Researcher: The target is an EthD domain-containing protein from Actinomycetota: MPAHVWTDTWKVKPGRVEDFVSLMEKFDGILTRLDVRPSYHTLVQELAGPGAGGGFNTFHHTFGYPSYEEYGKATDIFFADPEFEELFGVDALGPDAPCETVHGAIGQVVFMK

The starting binder is a nanobody, numbered sequentially along its chain: DVQLVESGGGSVQAGGSLRLSCAASGRLSRFYILAWFRQAPGKEREFVVAINPNSGRTSYADSVKGRFTISVDNAKDTVYLQMNSLKPEDTAVYYCAAIGKGYFSLGEYNYWGLGTQVTVSS

Predicted complex (target, then binder):
């Protein structure tokens, strides 16, 4: 059961949802290749609700580990990975990026039933 | 608690040079991305340049390529922006910004300095 999670929200450019989903699938694959699988890894597309924009281009992404120590070890490993840097490093910041982060935080799981 | 403090701003004539500094209160190796942004009056803040202080990879906005150079001094925990061939269009408040390791994001910066003014006159 994850005790510490990273949660983030992404705004995806019109027509770029497939590129974004592929990017996040590549991230998931990196976690497997590096043997740092999270206890919990989800990508959720907003469909409806009082705050939803109706464009189906907002996604919520969460992954977590059983302890803060394990979270720290995993991030130390994948942030140093060259493939991760290719996808999410300095070169990923540009007009051709399919998305942008609009929020991100480290959280502590209060409950999971 | 991380602080970023910019210095080195000032006034210069077109064609001149300035070097900006950004002193960090902690080790630069704790950051994934260090960047400079700028904001001219009445305009949105715009990206200038970024560096990964651990890998040394950089990315420059097209408007500054060949004129601006980012560098780091890990011993002093300081990021520099060397600005050459300055143009009046470069007039702005320049901000140092960073993304810490462990903050998975694309383009959302955790830490910001207060900025330093650069003014380039014709």
């Amino acid at each position: 059961m994850p005790a510490h999670v990273w949660t983030d929200t992404w705004k995806v450019k019109p027509g770029r949802v497939e590129d974004f989903v592929s990017l996040m699938e590549k991230f998931d694959g990196i976690l497997t290749r590096l043997d740092v699988r999270p206890s919990y890894h989800t990508l959720v597309q907003e469909l409806a609700g009082p705050g939803a924009g109706g464009g189906f281009n907002t996604f919520h992404h969460t992954f977590g580990y059983p302890s803060y120590e394990e979270y720290g070890k995993a991030t130390d490993i994948f942030f140093a990975d060259p493939e991760f840097e290719e996808l999410f490093g300095v070169d990923a910041l540009g007009p051709d990026a399919p998305c942008e982060t609009v929020h991100g935080a480290i959280g502590q799981v209060v409950f999971m039933k | 608690d991380v602080q970023l403090v910019e210095s080195g701003g000032g006034s210069v004539q077109a064609g001149g040079s300035l070097r900006l500094s950004c002193a960090a209160s902690g080790r630069l190796s704790r950051f994934y991305i260090l960047a400079w942004f700028r904001q001219a009056p009445g305009k949105e803040r715009e990206f200038v340049v970024a560096i990964n202080p651990n890998s040394g990879r950089t990315s420059y906005a097209d408007s500054v390529k060949g004129r601006f150079t980012i560098s780091v001094d890990n011993a002093k925990d300081t990021v520099y922006l060397q600005m050459n061939s300055l143009k009046p269009e470069d007039t702005a408040v320049y901000y140092c910004a960073a993304i810490g390791k462990g903050y998975f994001s694309l383009g959302e910066y955790n830490y910001w300095g207060l900025g330093t003014q650069v003014t380039v006159s014709s």

Where does it sit?

Modeller: All structures and outcomes here are computed predictions, untested by experiment. CDR3 reaches into an aromatic pocket between the target's strands (Trp6, Trp10) and helices (Phe27, Phe84, Phe88). CDR1 and CDR2 cover target Phe79 and the stretch from Glu85 to Asp91. Each round is compared with the reference, the best design so far.

Researcher: Round one changes serine 59 to methionine, phenylalanine 104 to leucine and leucine 106 to methionine. Ser59 touches target Val90, Phe104 fills the pocket, and Leu106 lies against target Trp10 and Phe88. Can this variant out-bind the start?

Modeller: Yes, it is predicted to, and it becomes the reference. Met59 stays on Val90. Leu104 keeps much of the aromatic lining but loses target Met24, His61 and Phe63, while Met106 reaches target Cys99. Flexible hydrophobic side chains may fit better, though no single mutation can take the credit.

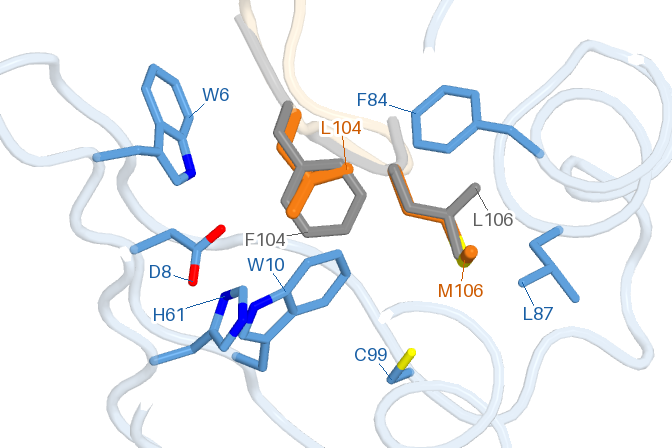
Phenylalanine 104 to leucine and leucine 106 to methionine near target Trp6 and Trp10, with old side chains gray, new ones orange and target residues blue. Here and below, any dashes link polar atoms that lie close in one sampled model; a bond that most other predictions lack is treated as absent in the text.

Researcher: Next come methionine 59 to serine, lysine 101 to glycine and methionine 106 to leucine. Lys101 grazes target Phe79, and Met106 makes backbone hydrogen bonds to target Thr101. Stronger or weaker?

Modeller: Much weaker, as modelled. Gly101 has no steady contact, and those hydrogen bonds disappear. Leu106 makes them in the starting design, so the cause may be glycine loosening the loop.

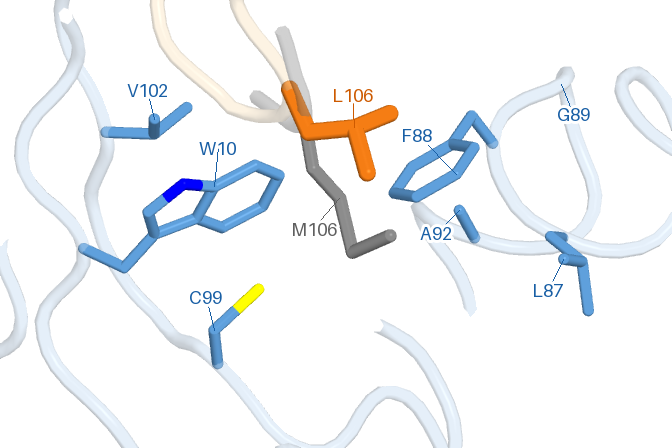
Methionine 106 to leucine near target Trp10, Phe88 and Ala92.

Researcher: Take tyrosine 103 to leucine, serine 105 to threonine and tyrosine 109 to glutamate. Tyr103 rests on target Trp6 and Ile106, while the other two only skim the target. Does this sacrifice binding strength?

Modeller: Yes, predicted strength drops. Thr105 gains target Phe88, but Leu103 loses Ile106, Glu109 makes no steady contact, and the binder's backbone pairing with target Thr101 is lost. Leucine may be too short to replace the ring.

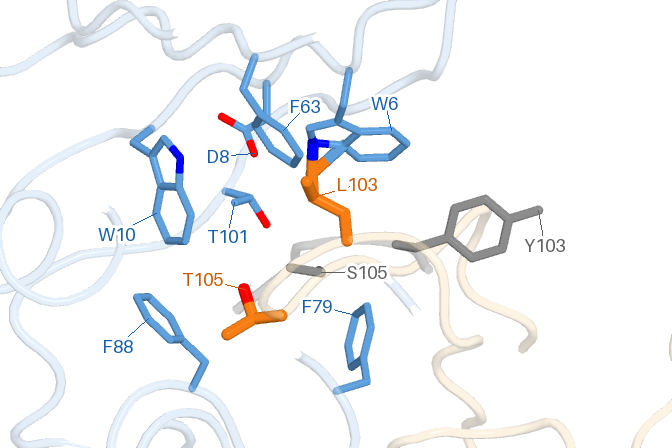
Tyrosine 103 to leucine and serine 105 to threonine near target Trp6 and Phe88.

Researcher: Met106 touches target Trp10, Phe88 and Cys99. True or false: methionine 106 to valine would favor binding.

Modeller: True in the prediction, making this the new reference. Val106 keeps Trp10 and the backbone bonds to target Thr101, trading Phe88 and Cys99 for Ala92. Valine's preference for an extended backbone may suit pairing with that strand.

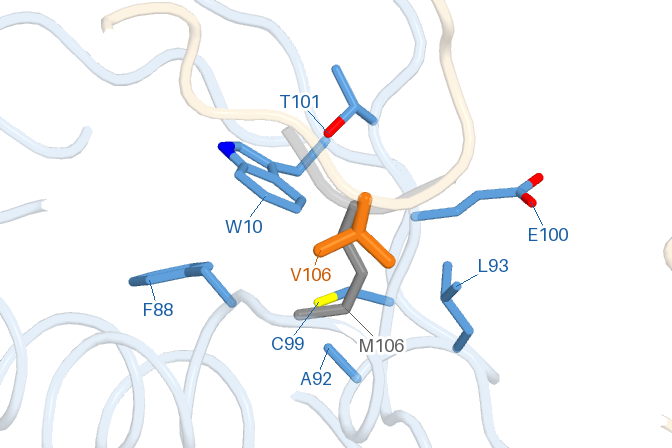
Methionine 106 to valine near target Trp10, Ala92 and Thr101.

Researcher: Now isoleucine 33 to valine, threonine 58 to valine and tyrosine 103 to alanine. Ile33 covers target Gly89 and Val90, Thr58 is peripheral, and Tyr103 spans target Trp6 and Ile106. Can this beat the reference?

Modeller: No, it is predicted to fall far short. Val33 trades Gly89 for target Leu93, Val58 stays peripheral, and Ala103 loses Ile106. Binder Arg57 also loses its salt bridge to target Glu85. Removing the ring plausibly contributes.

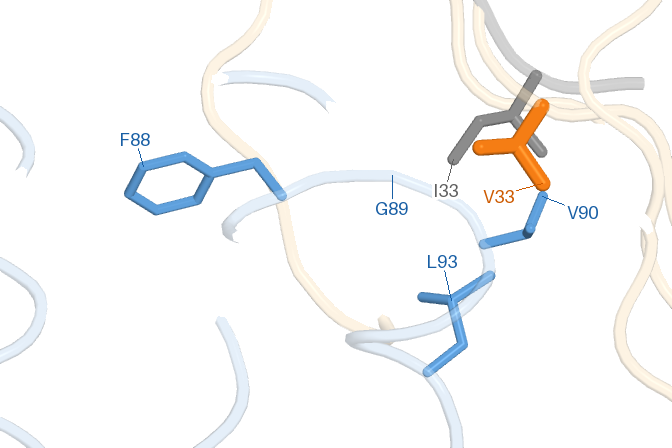
Isoleucine 33 to valine near target Gly89, Val90 and Leu93.

Researcher: Tyr32 sits against target Phe79, Phe84 and Gly89. Would tyrosine 32 to phenylalanine give a stronger or weaker binder?

Modeller: Neither; predicted binding is comparable, so the reference stays. Phe32 adds target Glu85 and Phe88, while binder Arg57 loses its bridge to Glu85. The hydroxyl seems dispensable on this aromatic patch.

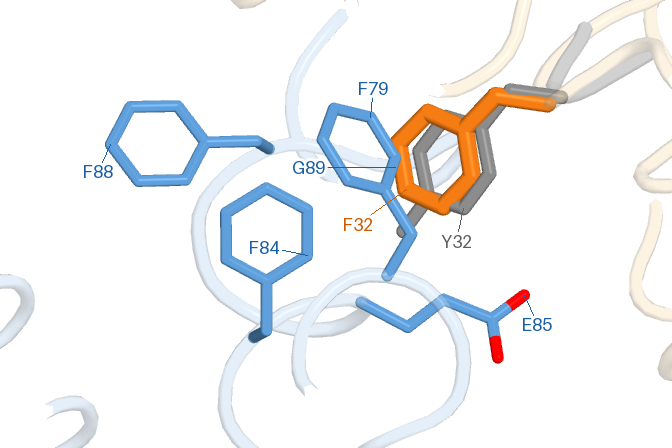
Tyrosine 32 to phenylalanine near target Phe79, Phe84 and Phe88.

Researcher: Tyr109 only brushes target Leu93. Does tyrosine 109 to methionine cost strength?

Modeller: No, computed strength is preserved, and the reference stands. Met109 settles against Leu93, but this edge contact apparently adds little.

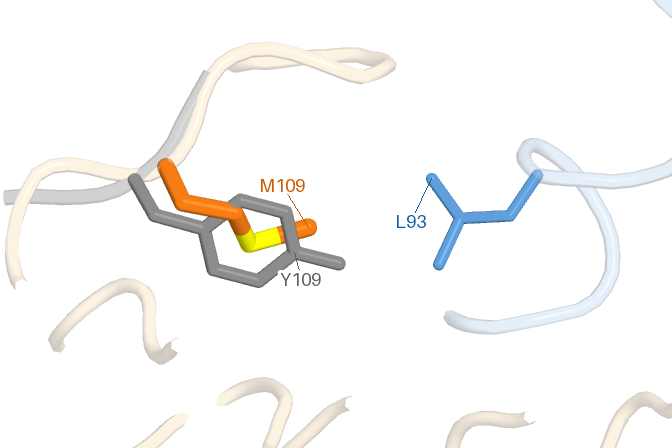
Tyrosine 109 to methionine beside target Leu93.

Researcher: Consider tyrosine 32 to phenylalanine, proline 53 to glycine and valine 106 to methionine. Tyr32 lies on the aromatic patch, Pro53 has no steady contact, and Val106 touches target Trp10 and Ala92. True or false: these favor binding.

Modeller: False; predicted binding is about unchanged, and they are not kept. Phe32 and Met106 both reach target Phe88, and binder Asn52 hydrogen-bonds to the backbone of target Val90. Losing the bridge to target Glu85 and the backbone pairing with target Thr101 may offset that.

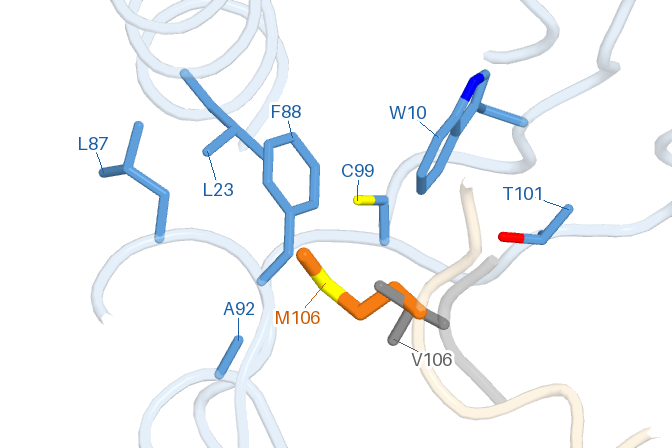
Valine 106 to methionine near target Trp10, Phe88 and Cys99.

Researcher: Then threonine 58 to phenylalanine, serine 105 to asparagine and glutamate 108 to asparagine. Thr58 and Ser105 make glancing contacts, and Glu108 leans on target Thr101. Can this outdo the reference?

Modeller: No, it ties in the prediction and is set aside. Asn108 hydrogen-bonds to Thr101's backbone, but binder Leu104 loses target Trp6. Phe58 and Asn105 remain marginal, which may explain why they are tolerated.

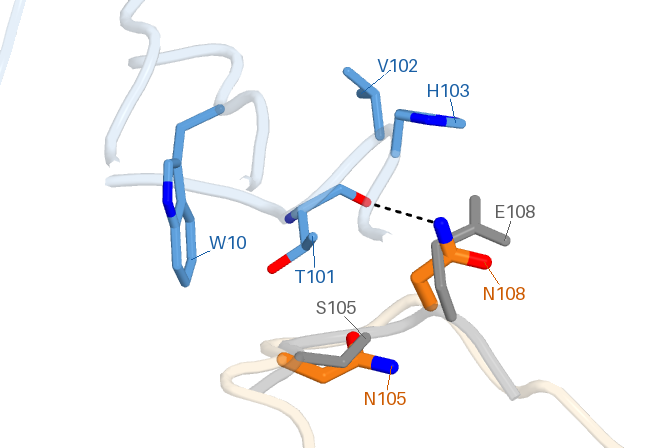
Glutamate 108 to asparagine and serine 105 to asparagine near target Trp10 and Thr101.

Researcher: What about arginine 57 to serine, tyrosine 103 to phenylalanine and leucine 104 to phenylalanine? Arg57 bridges target Glu85 and Asp91, Tyr103 spans target Trp6 and Ile106, and Leu104 occupies the pocket. Stronger or weaker?

Modeller: Far weaker, by prediction. Phe104 adds target His61 and Phe63, but Phe103 loses Ile106, and Ser57 offers only a hydrogen bond to Glu85. The lost charge pairing may outweigh a fuller pocket.

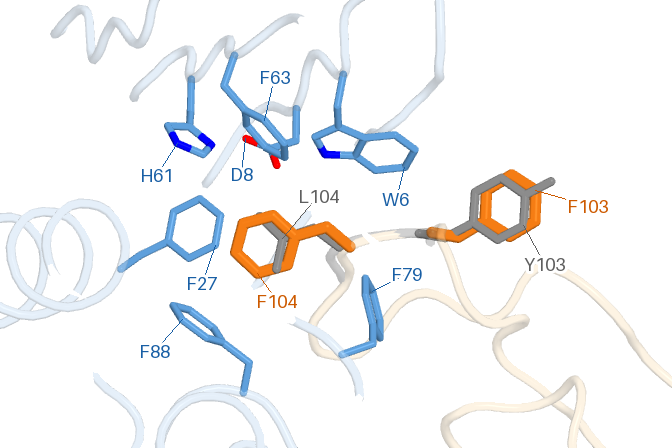
Leucine 104 to phenylalanine and tyrosine 103 to phenylalanine near target Trp6, His61 and Phe63.

Researcher: Leu104 touches target Trp6, Trp10, Phe27, Phe84 and Phe88. Does leucine 104 to histidine sacrifice strength?

Modeller: Yes, a great deal of predicted strength. His104 loses Trp10, and binder Tyr103 slips off target Ile106. Burying a polar ring among hydrophobic residues is probably costly.

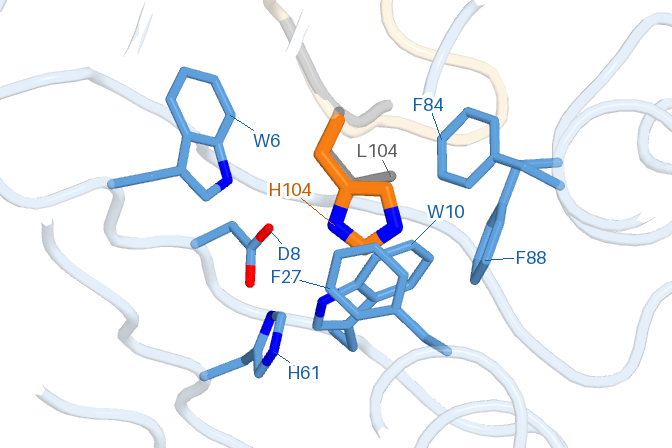
Leucine 104 to histidine near target Trp6, Trp10 and Phe27.

Researcher: Next are tyrosine 32 to isoleucine, asparagine 52 to arginine and methionine 59 to isoleucine. Tyr32 touches target Phe79 and Phe84, Asn52 hydrogen-bonds to target Glu85, and Met59 covers target Val90 and Asp91. True or false: these favor binding.

Modeller: False; they are predicted to disfavor it strongly. No reliable binding arrangement emerges, so contacts cannot explain it. Losing the ring or crowding in an arginine are possible causes.

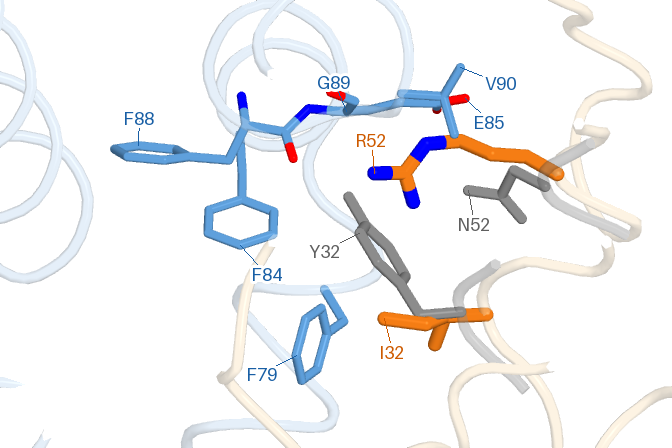
Tyrosine 32 to isoleucine and asparagine 52 to arginine near target Phe79, Phe84 and Glu85.

Researcher: Take proline 53 to glycine, isoleucine 99 to leucine and valine 106 to methionine. Of these, only Val106 steadily touches the target, at Trp10, Ala92 and Thr101. Can this out-bind the reference?

Modeller: Yes, it is predicted to, and it takes over as the reference. Met106 reaches target Phe88 and Cys99 with its backbone pairing intact, and binder Asn54 hydrogen-bonds to the backbone of target Phe79. Gly53 and Leu99 make no steady contact but may reshape the loops. Gly53 and Met106 also appear in round eight's tie, so context seems to matter.

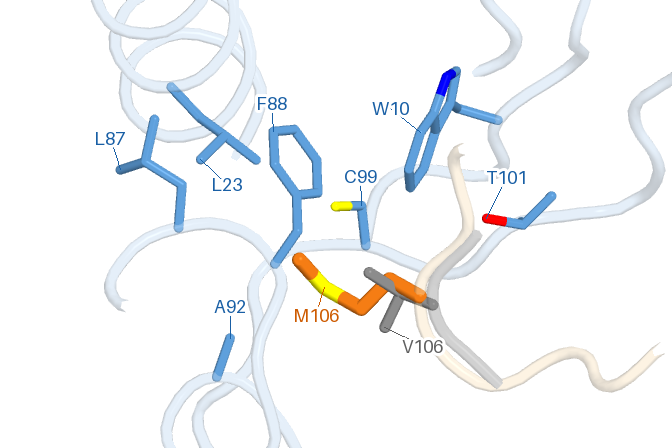
Valine 106 to methionine near target Phe88, Cys99 and Thr101.

Researcher: Tyr103 still spans target Trp6 and Ile106. Is tyrosine 103 to aspartate stronger or weaker?

Modeller: Much weaker, as computed. Asp103 keeps Trp6 but loses Ile106, as does every replacement modelled there so far. A short, charged side chain likely suits this hydrophobic surface poorly.

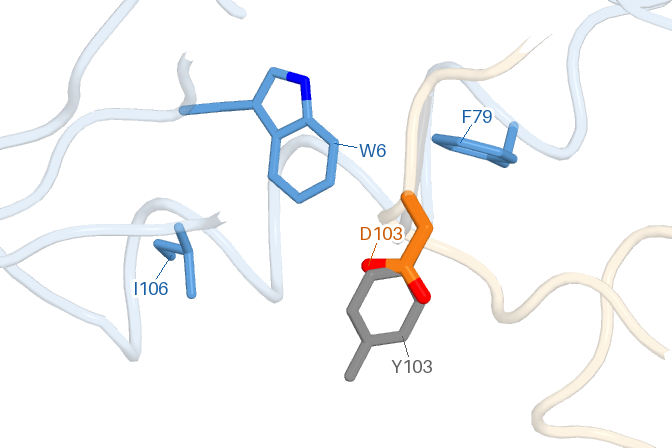
Tyrosine 103 to aspartate near target Trp6 and Ile106.

Researcher: Now tyrosine 32 to glutamine, asparagine 52 to phenylalanine and methionine 106 to valine. Tyr32 touches target Phe79 and Phe84, Asn52 bonds to target Val90's backbone, and Met106 pairs with target Thr101. Is strength sacrificed?

Modeller: Yes, predicted strength falls sharply, and the binder cannot be placed with confidence. Valine at 106 does well in round four, so suspicion falls on the lost ring at 32 or the lost amide at 52.

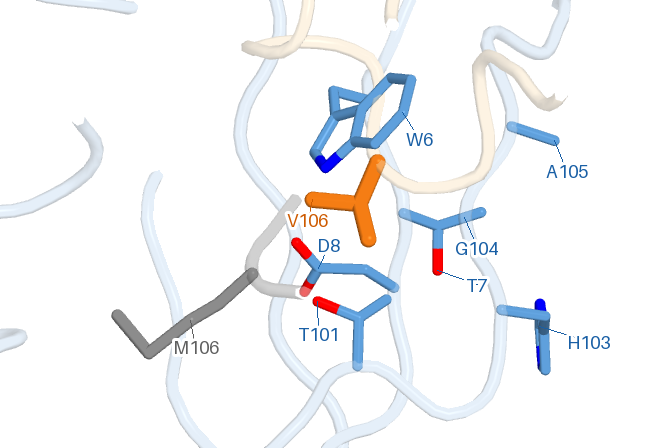
Methionine 106 to valine, laid onto the earlier design's pose, near target Trp6, Asp8 and Thr101.

Researcher: Arg57 forms a salt bridge with target Asp91. True or false: arginine 57 to glutamine would favor binding.

Modeller: False; predicted binding suffers greatly, with no dependable pose. Glutamine is neutral, which suggests this acidic patch needs the positive charge.

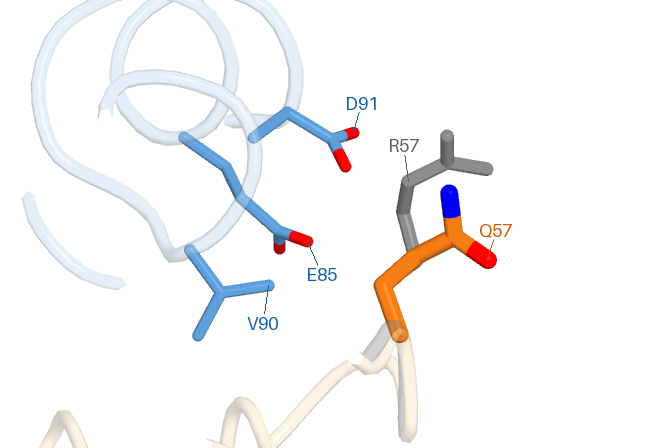
Arginine 57 to glutamine, laid onto the earlier design's pose, near target Glu85 and Asp91.

Researcher: Leu104 remains among the pocket's aromatic rings. Can leucine 104 to tyrosine beat the reference?

Modeller: No, it falls far short in the prediction, and its placement is uncertain. Phenylalanine fits there in other designs, so the hydroxyl's added length and polarity may be the problem.

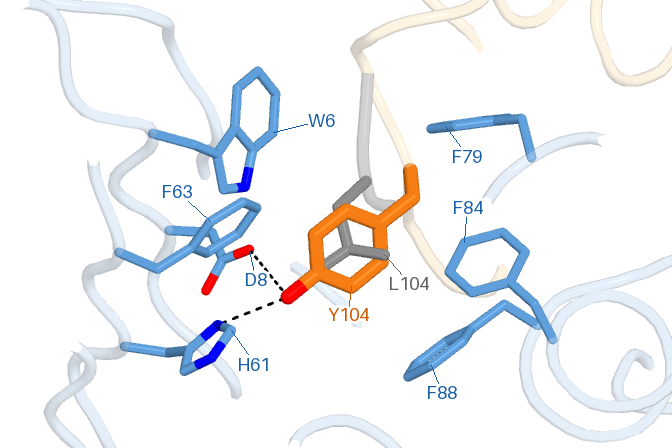
Leucine 104 to tyrosine near target Trp6, His61 and Phe63.

Researcher: Consider asparagine 52 to arginine, tyrosine 103 to arginine and glutamate 108 to aspartate. Asn52 touches target Glu85 and Val90, Tyr103 target Trp6 and Ile106, and Glu108 target Thr101. Stronger or weaker?

Modeller: Predicted to be far weaker, with no trustworthy pose. Arginine may crowd position 52 and mismatch the hydrophobic surface at 103, but the mutations cannot be separated.

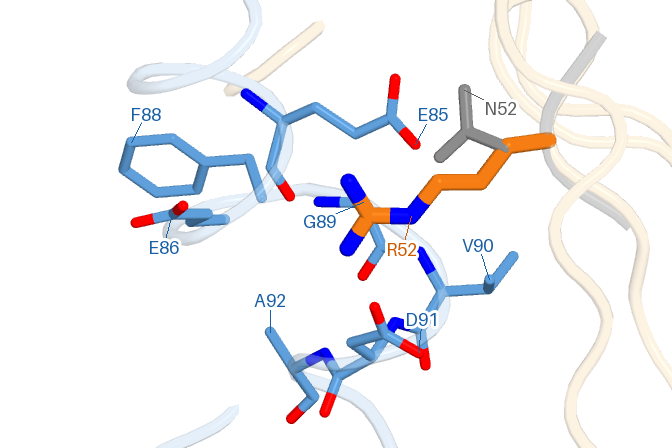
Asparagine 52 to arginine, laid onto the earlier design's pose, near target Glu85, Val90 and Asp91.

Researcher: Which design is best overall?

Modeller: Round thirteen's, with a confident interface and far better predicted binding than the start. It carries Gly53, Met59, Leu99, Leu104 and Met106: DVQLVESGGGSVQAGGSLRLSCAASGRLSRFYILAWFRQAPGKEREFVVAINGNSGRTMYADSVKGRFTISVDNAKDTVYLQMNSLKPEDTAVYYCAALGKGYLSMGEYNYWGLGTQVTVSS

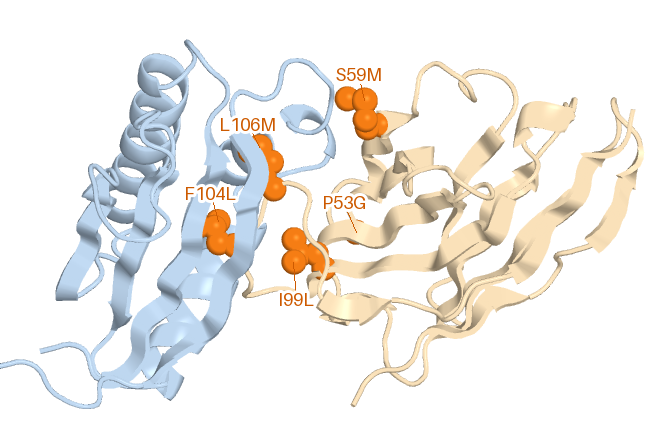
The final complex, target pale blue and binder pale orange, with side chains that differ from the start as orange spheres.

Researcher: What does this target want from a binder?

Modeller: The predictions favor leucine at binder position 104 in the aromatic pocket, tyrosine at 103 across target Trp6 and Ile106, and methionine or valine at 106, with its backbone paired to target Thr101. They favor arginine at 57 facing target Asp91 and an aromatic ring at 32 against target Phe79 and Phe84. Asparagine at 52, isoleucine at 33 and methionine at 59 cover target Val90, though their individual value is less certain. Binder positions 58, 105 and 109 look more forgiving. The predictions argue against histidine or tyrosine at 104, aspartate at 103, removing the charge at 57 and, more tentatively, bulky residues at 52.